# Minibinder design against an Asanoa YdhG-like domain-containing protein

Target sequence: MRPVDTAVEPFLAAVADERRRADARALSALMAEVSGEPPALWAAGIVGFGTYHYRYESGREGDAPLVGFAPRKTQLVVYLVGGYEERYPQTLARLGPHKTGKGCLYLKRLADVDEGALRELIDRTVRVHRG

Starting binder sequence: GPEFEYKELVKIAKKVIKENPGLKPEKDKDLVELFRLMMKEIRKIAKERGADAEYIKDAKYNLFYLLHVKYGLDNVEVLND

Backbone model:
């Protein structure tokens, strides 16, 4: 994947639910701060930060953001590719309400989670890809 | 909410692969076919739930990312379907 030409701010402004929109903006600021990268819009409605190159055993390769998120209709999806779901059980125990998946973390509201724990997960994911 | 989360998408993937034993998701054309078959199942379930177009778009985007992470799906043209 690669960033699309569409600007991020109109995408964020178009999030209809006020609380989801506020959370999306707060998460964007947090990820920009932790990664040191500006937000960019990627395919599938993903706000991504930075870029790394991947190569699968199948020979498929491409680019992906270091970290990212998507403000979906009923929840925030936080993209943390690199094994966060198995690597940081103590951080996840501190995080508050969430659901996990491979490379994705599901949150209802940023107000319900420990910002320090979330910041740690983002930072560690950035470091996985920067080496 | 009615969004398809990781666990539900994995269940759908297992069903589709079981029903289509010739699929090899490691192969490019089979990965695109897996996406399309899973979207067919997702649209069926979404219709049963009374979901709107935004729900189906979110589900499509969640599926794309699942297959991207799991198998390296990078053909963004499937999102136009």
């Amino acid at each position: 994947m690669r960033p699309v030409d569409t600007a991020v701010e109109p995408f964020l402004a178009a999030v209809a639910d006020e609380r989801r929109r506020a959370d999306a903006r707060a998460l964007s600021a947090l990820m920009a701060e932790v990664s040191g990268e500006p937000p960019a819009l990627w395919a599938a409605g993903i706000v991504g930060f930075g870029t790394y190159h991947y190569r699968y055993e199948s020979g498929r390769e491409g680019d992906a953001p270091l970290v990212g998120f998507a403000p979906r209709k009923t929840q925030l999806v936080v993209y943390l590719v690199g094994g966060y779901e198995e690597r940081y059980p103590q951080t996840l125990a501190r995080l508050g309400p969430h659901k996990t998946g491979k490379g994705c973390l599901y949150l209802k509201r940023l107000a319900d989670v420990d910002e320090g724990a979330l910041r740690e997960l983002i930072d560690r994911t950035v470091r996985v890809h920067r080496g | 909410g009615p969004e398809f989360e990781y666990k539900e998408l994995v269940k759908i993937a297992k069903k589709v692969i079981k029903e289509n034993p010739g699929l090899k998701p490691e192969k490019d054309k089979d990965l695109v076919e897996l996406f399309r078959l899973m979207m067919k199942e997702i649209r069926k379930i979404a219709k049963e739930r009374g979901a709107d177009a935004e729900y189906i778009k979110d589900a499509k985007y969640n599926l794309f990312y699942l297959l991207h992470v799991k198998y390296g799906l990078d053909n963004v043209e499937v999102l136009n379907d």

All structures here are predicted, and every outcome comes from computed assessments of their interfaces rather than from measurement.

## The binder's N-terminus and helix 3

The first step, Y6→E/E54→I, ranks lower than the starting design. In binder helix 1, Y6 lies against target G101 and K102 and hydrogen-bonds through the backbone to target Y106. Glutamate stays by the first two, but its hydrogen bond goes to the K102 backbone instead. In helix 3, isoleucine preserves the contact with target K73. Binder N62 also loses its hydrogen bond to target R72, and neither mutation can be blamed separately.

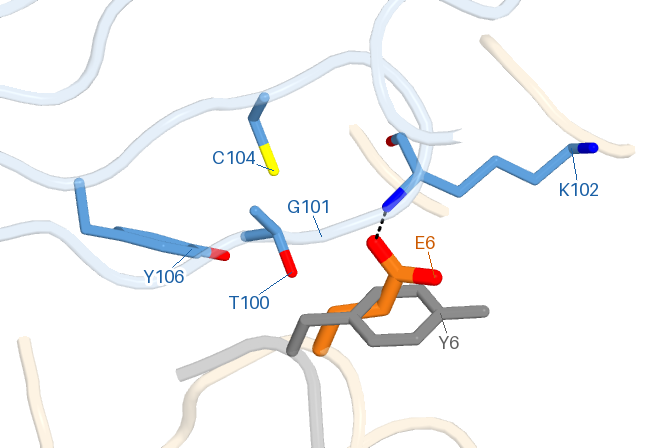
Y6→E beside target G101, K102 and Y106, with the old side chain gray, the new one orange and target residues blue. Throughout, dashed lines are the polar contacts of just the one model drawn; the text goes by what most predictions agree on, which may be fewer bonds.

P2→S/E54→D/H68→M is predicted to be very harmful, leaving no reliable model of the complex. Binder P2 only grazes target T74, while E54 rests on target K73. Binder H68, in helix 3, sits against target M1 and Y54. Losing its ring could matter, but so could the other changes.

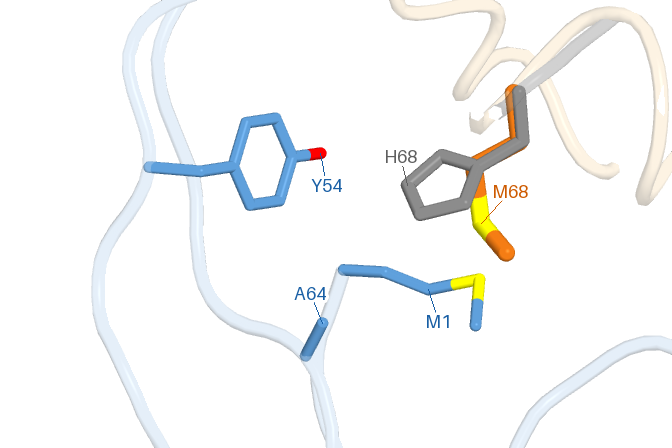
H68→M with target M1, Y54 and A64.

Y55→D ranks much higher and becomes the current lead. The tyrosine in helix 3 has no consistent partner, whereas aspartate lies against target K73 and forms a salt bridge with it. Binder Y6 also gains contact with target C104. An acid probably suits this spot because it complements the lysine's positive charge.

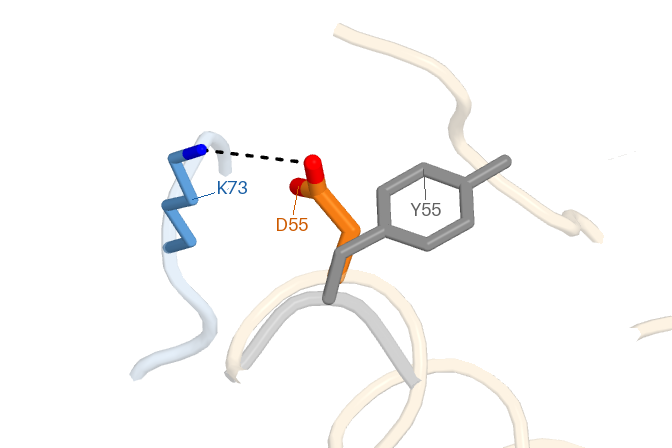
Y55→D next to target K73.

With E3→R, the design ranks far below the current lead and has no dependable bound position. In the binder's N-terminal loop, E3 hydrogen-bonds to target T74, touches Q75 and pairs with K108. Arginine plausibly turns attraction to that lysine into repulsion.

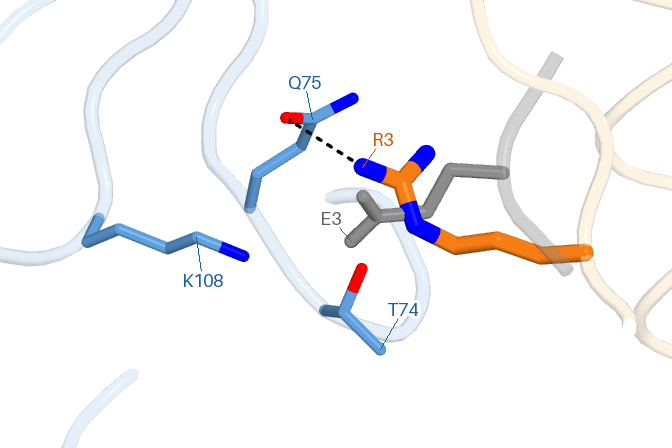
E3→R near target T74, Q75 and K108.

## Along the target's R60 and R72–Q75 regions

K27→R/E54→D/Y71→L is predicted to be strongly harmful. Binder loop position 27 merely brushes target R60 with either residue, and position 71 in helix 3 keeps its backbone hydrogen bond to that arginine. The shorter D54, however, scarcely reaches target K73. Binder E3 and Y61 also lose packing against target T74 and G45, respectively. These modest shifts do not clearly explain so large a drop.

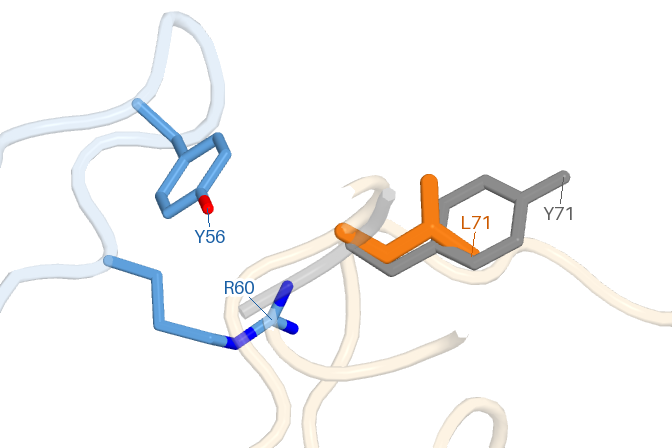
Y71→L alongside target Y56 and R60.

The step E5→Y/D58→F ranks much lower, and the binder cannot be placed with confidence. Binder E5, in the N-terminal loop, normally bonds to target Q75 and K99. D58, in helix 3, lies along target R72 and hydrogen-bonds to the K73 backbone. Bulky, uncharged rings may fit poorly on this basic surface, though their effects are not separated.

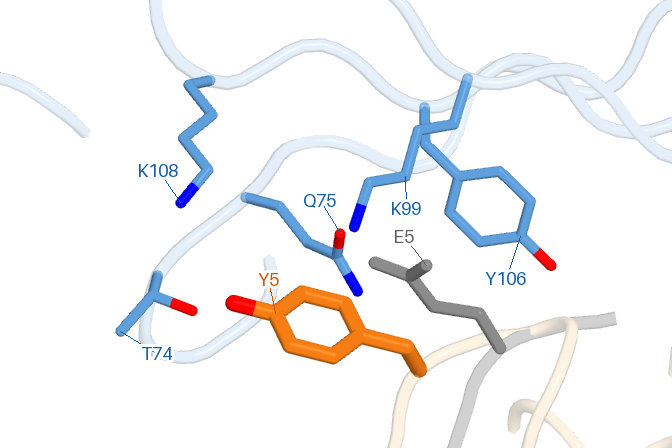
E5→Y among target Q75, K99 and Y106.

Y6→I/N62→R/V69→L likewise ranks far lower, with no trustworthy complex. It removes the binder ring lying across target G101, K102, C104 and Y106. It also replaces the asparagine bonded to target R72 with arginine, which could repel it. Binder V69 bonds to target Y56 through the backbone, something leucine could in principle retain.

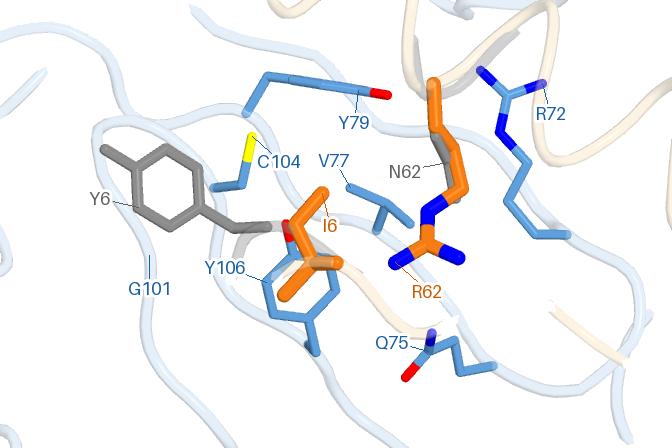
Y6→I and N62→R with target R72, Y79, C104 and Y106.

## The target's A44–G45 patch and nearby surfaces

D58→Y/Y61→V is predicted to do severe harm, and the binding geometry becomes uncertain. Binder Y61, in helix 3, covers target A44, G45 and R72. Valine offers far less surface there, while tyrosine at binder position 58 removes the acid beside R72. Either could contribute.

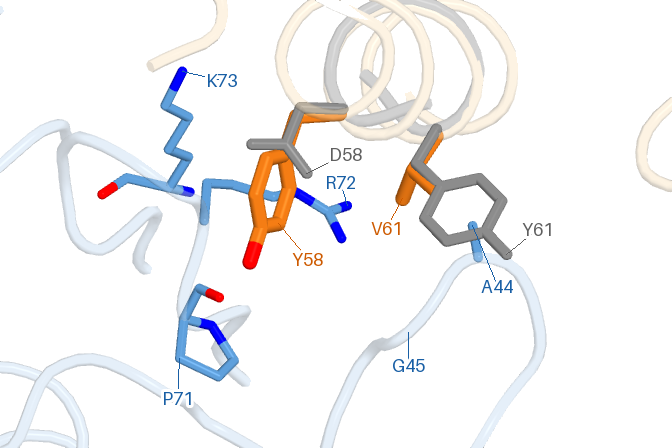
D58→Y/Y61→V laid onto the earlier design's pose, near target A44, G45, R72 and K73.

E26→R/Y61→I also falls far lower in the ranking. Arginine at binder loop position 26 keeps the backbone hydrogen bond to target R60 and adds contact with S58. Binder I61 still meets target A44 and R72 but no longer G45, and binder Y6 slips off target C104. A flat ring may cover the small alanine and glycine better than a branched chain does, although position 61 is not changed alone.

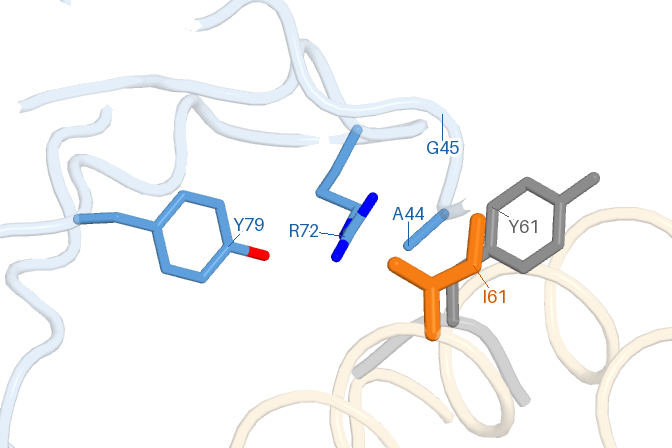
Y61→I over target A44, G45 and R72.

## The target's K99–K108 stretch and K73

On its own, Y6→M is predicted to be very harmful. Methionine only skims target C104 and Y106, giving up the tyrosine's broad contact, and binder E3 loses its hold on target T74 and K108. The ring probably helps anchor the binder's whole N-terminus, consistent with the lower ranks of the variants carrying glutamate or isoleucine here.

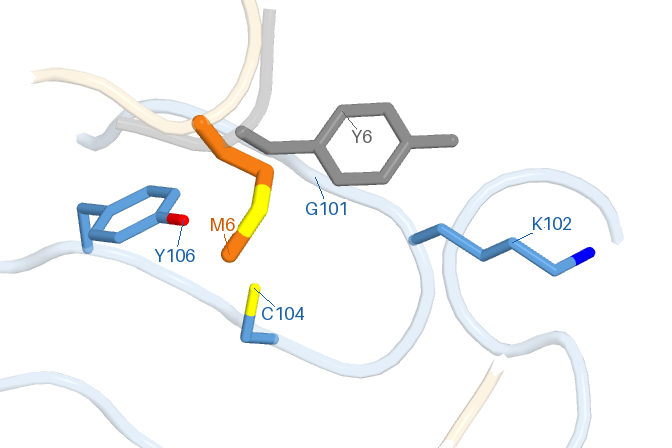
Y6→M facing target G101, K102, C104 and Y106.

D55→E is predicted to be harmless, and the current lead stays. The longer acid still rests against target K73 but lacks the salt bridge. This suggests that nearby negative charge and contact matter more than exact pairing geometry.

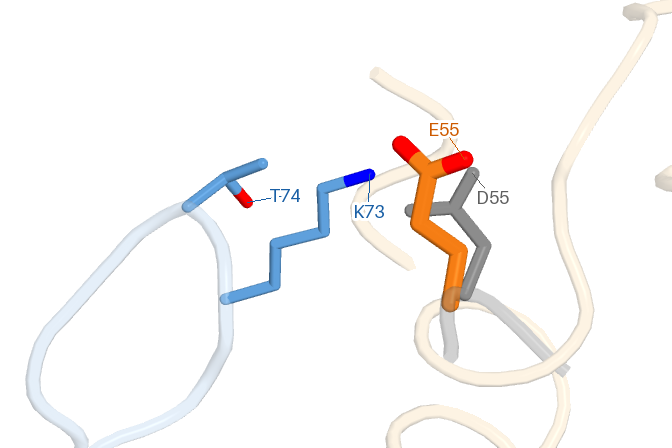
D55→E beside target K73 and T74.

The rank is about unchanged with E5→A, which is not carried forward. Alanine keeps contact with target Y106 but drops the bonds to Q75 and K99. Binder E3 picks up a salt bridge to K99, possibly compensating. E5 thus looks dispensable here, despite its apparently useful contacts.

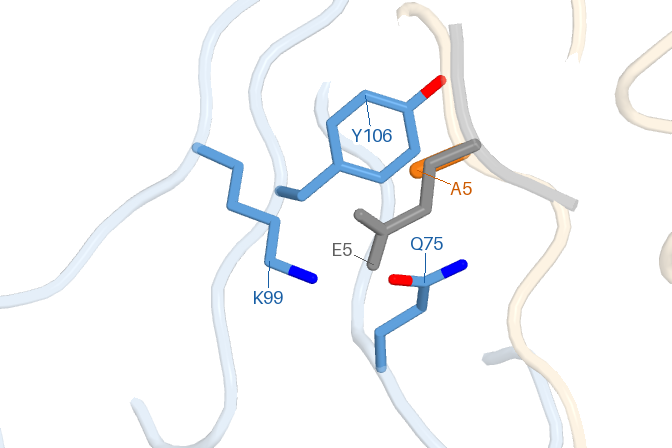
E5→A with target Q75, K99 and Y106.

## Helix 3 against the target's strands

N62→E/Y65→W ranks far higher and takes over as the current lead. Where binder N62 offers a hydrogen bond to target R72, glutamate forms a salt bridge, touches V77 and hydrogen-bonds to Y79. Binder W65 retains the tyrosine's contacts with target I46 and Y79 and extends to M1 and V81.

Better charge pairing and wider hydrophobic coverage are both plausible causes, and the credit cannot be divided. The gain comes even though binder E3 loses its bonds to target T74 and K108, and E5 its hydrogen bond to target Q75.

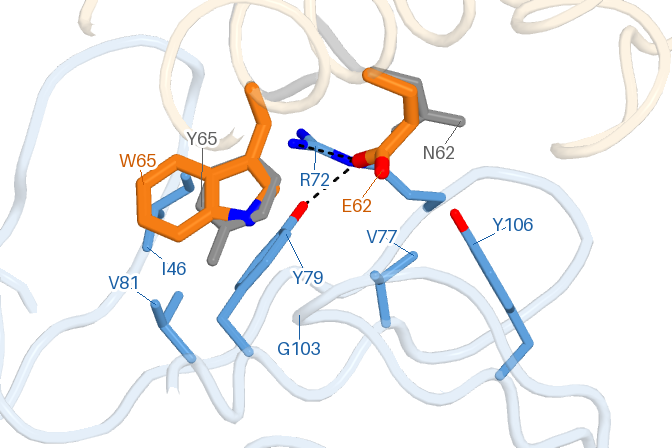
N62→E/Y65→W against target I46, R72, V77, Y79 and V81.

E26→N/E54→K ranks level with the current lead and is not kept. Binder position 26 still bonds to target R60 through the backbone, which needs no particular side chain. Binder K54 still lies against target K73 despite the charge reversal, suggesting that an acid is not essential there.

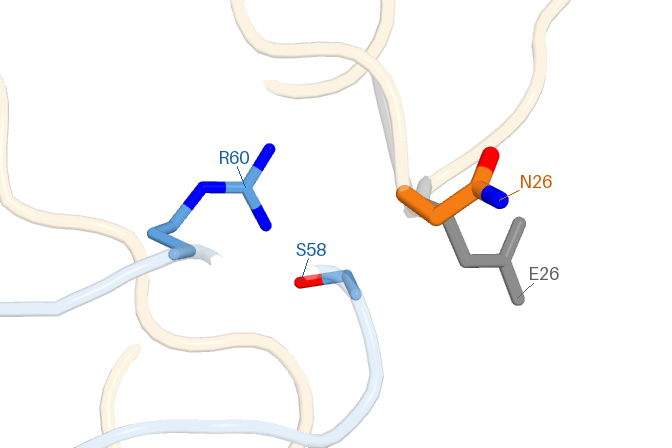
E26→N near target S58 and R60.

## The target's M1 and Y54–A64 region

E26→K/H68→F/L73→F is predicted to be helpful, and all three mutations enter the current lead. Binder K26 adds contact with target S58. F68 preserves the histidine's contacts with target M1, Y54 and Y56 and also reaches A64, so a less polar ring may suit this largely hydrophobic patch. Binder loop position 73 only brushes target R60, before and after. Elsewhere, binder W65 gains a hydrogen bond to the backbone of target G103. No one mutation is shown to be responsible.

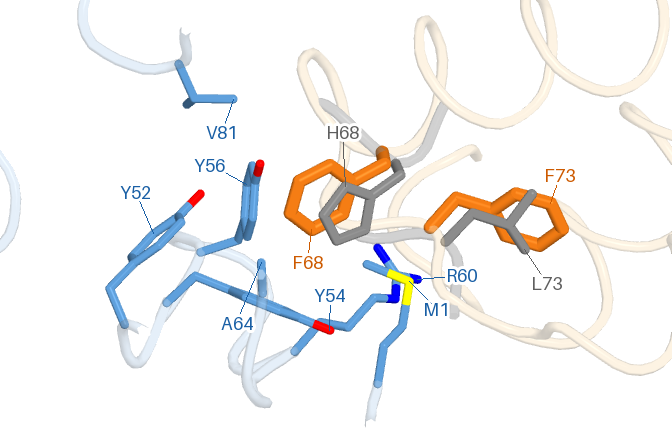
H68→F and L73→F with target M1, Y54, R60 and A64.

A much lower rank follows E54→D/E62→Q/Y71→L, with no credible placement of the binder. Glutamine lacks the charge that pairs binder E62 with target R72. However, the other mutations shorten the side chain beside target K73 and remove the ring at binder position 71. Both also appear in an earlier, much lower-ranked variant, so the lost charge cannot be singled out.

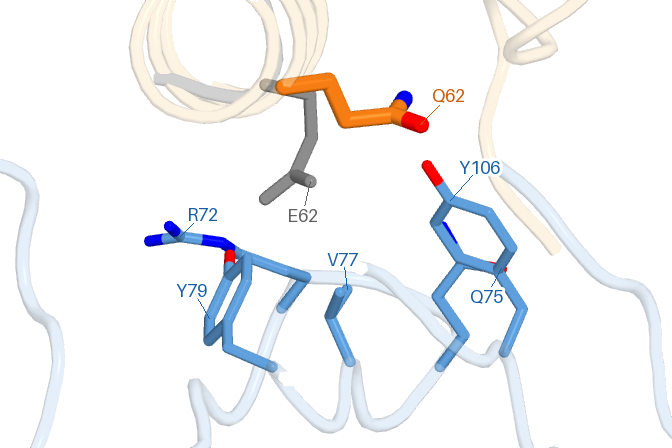
E62→Q laid onto the earlier design's pose, by target R72, V77 and Y79.

K26→V/E54→Y/F68→L is predicted to be harmless overall, leaving the current lead in place. Binder V26 loses contact with target S58, and the new tyrosine hardly meets target K73. Binder L68 keeps target M1 and the backbone bond to Y56 but leaves target Y54 and A64. New contacts, including binder L31 against target R60 and a backbone bond from binder G72 to target Y54, may offset these losses.

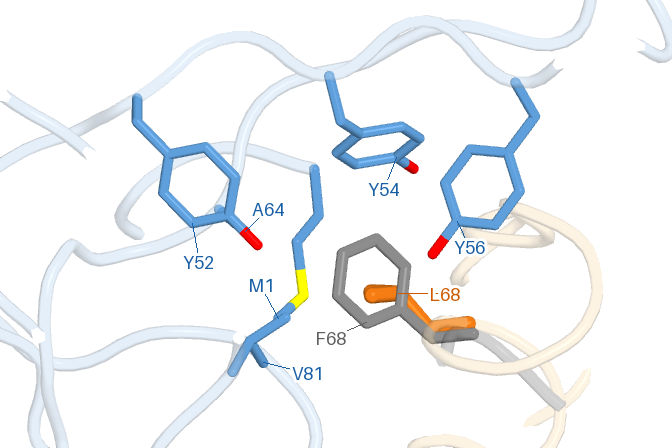
F68→L among target M1, Y54, Y56 and A64.

## The whole interface

The best design carries E26→K/Y55→D/N62→E/Y65→W/H68→F/L73→F. It ranks far above the start and has a confidently predicted interface.

Its sequence: GPEFEYKELVKIAKKVIKENPGLKPKKDKDLVELFRLMMKEIRKIAKERGADAEDIKDAKYELFWLLFVKYGFDNVEVLND

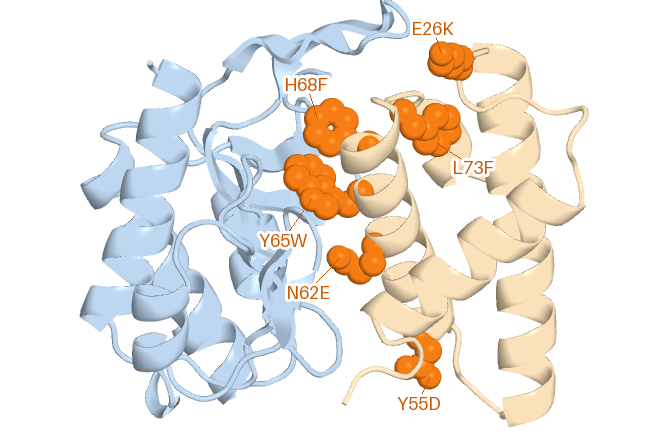
The whole complex, with the target pale blue, the binder pale orange and side chains that differ from the start as orange spheres.

The predictions favor a helix 3 that presents acids to the target's basic loop and large hydrophobic groups to its strands. Binder position 55 suits either aspartate or glutamate beside target K73, while D58 and E62 meet target R72. Binder Y61 covers target A44, and W65 spreads over target I46, Y79 and V81. Binder F68 fits by target M1 and Y54, although leucine is tolerated in one combination. Away from that helix, binder Y6 appears to be an important aromatic anchor on the target's G101–Y106 stretch.

Binder positions 5 and 26 allow some variation, and position 54 accepts lysine or tyrosine in the combinations tried. The clearest changes to avoid are arginine at binder position 3 and methionine in place of Y6. With less certainty, since they occur only alongside other mutations, the predictions also disfavor aspartate at 54, aromatics at 58, branched aliphatic residues at 61, arginine or glutamine at 62, and leucine at 71.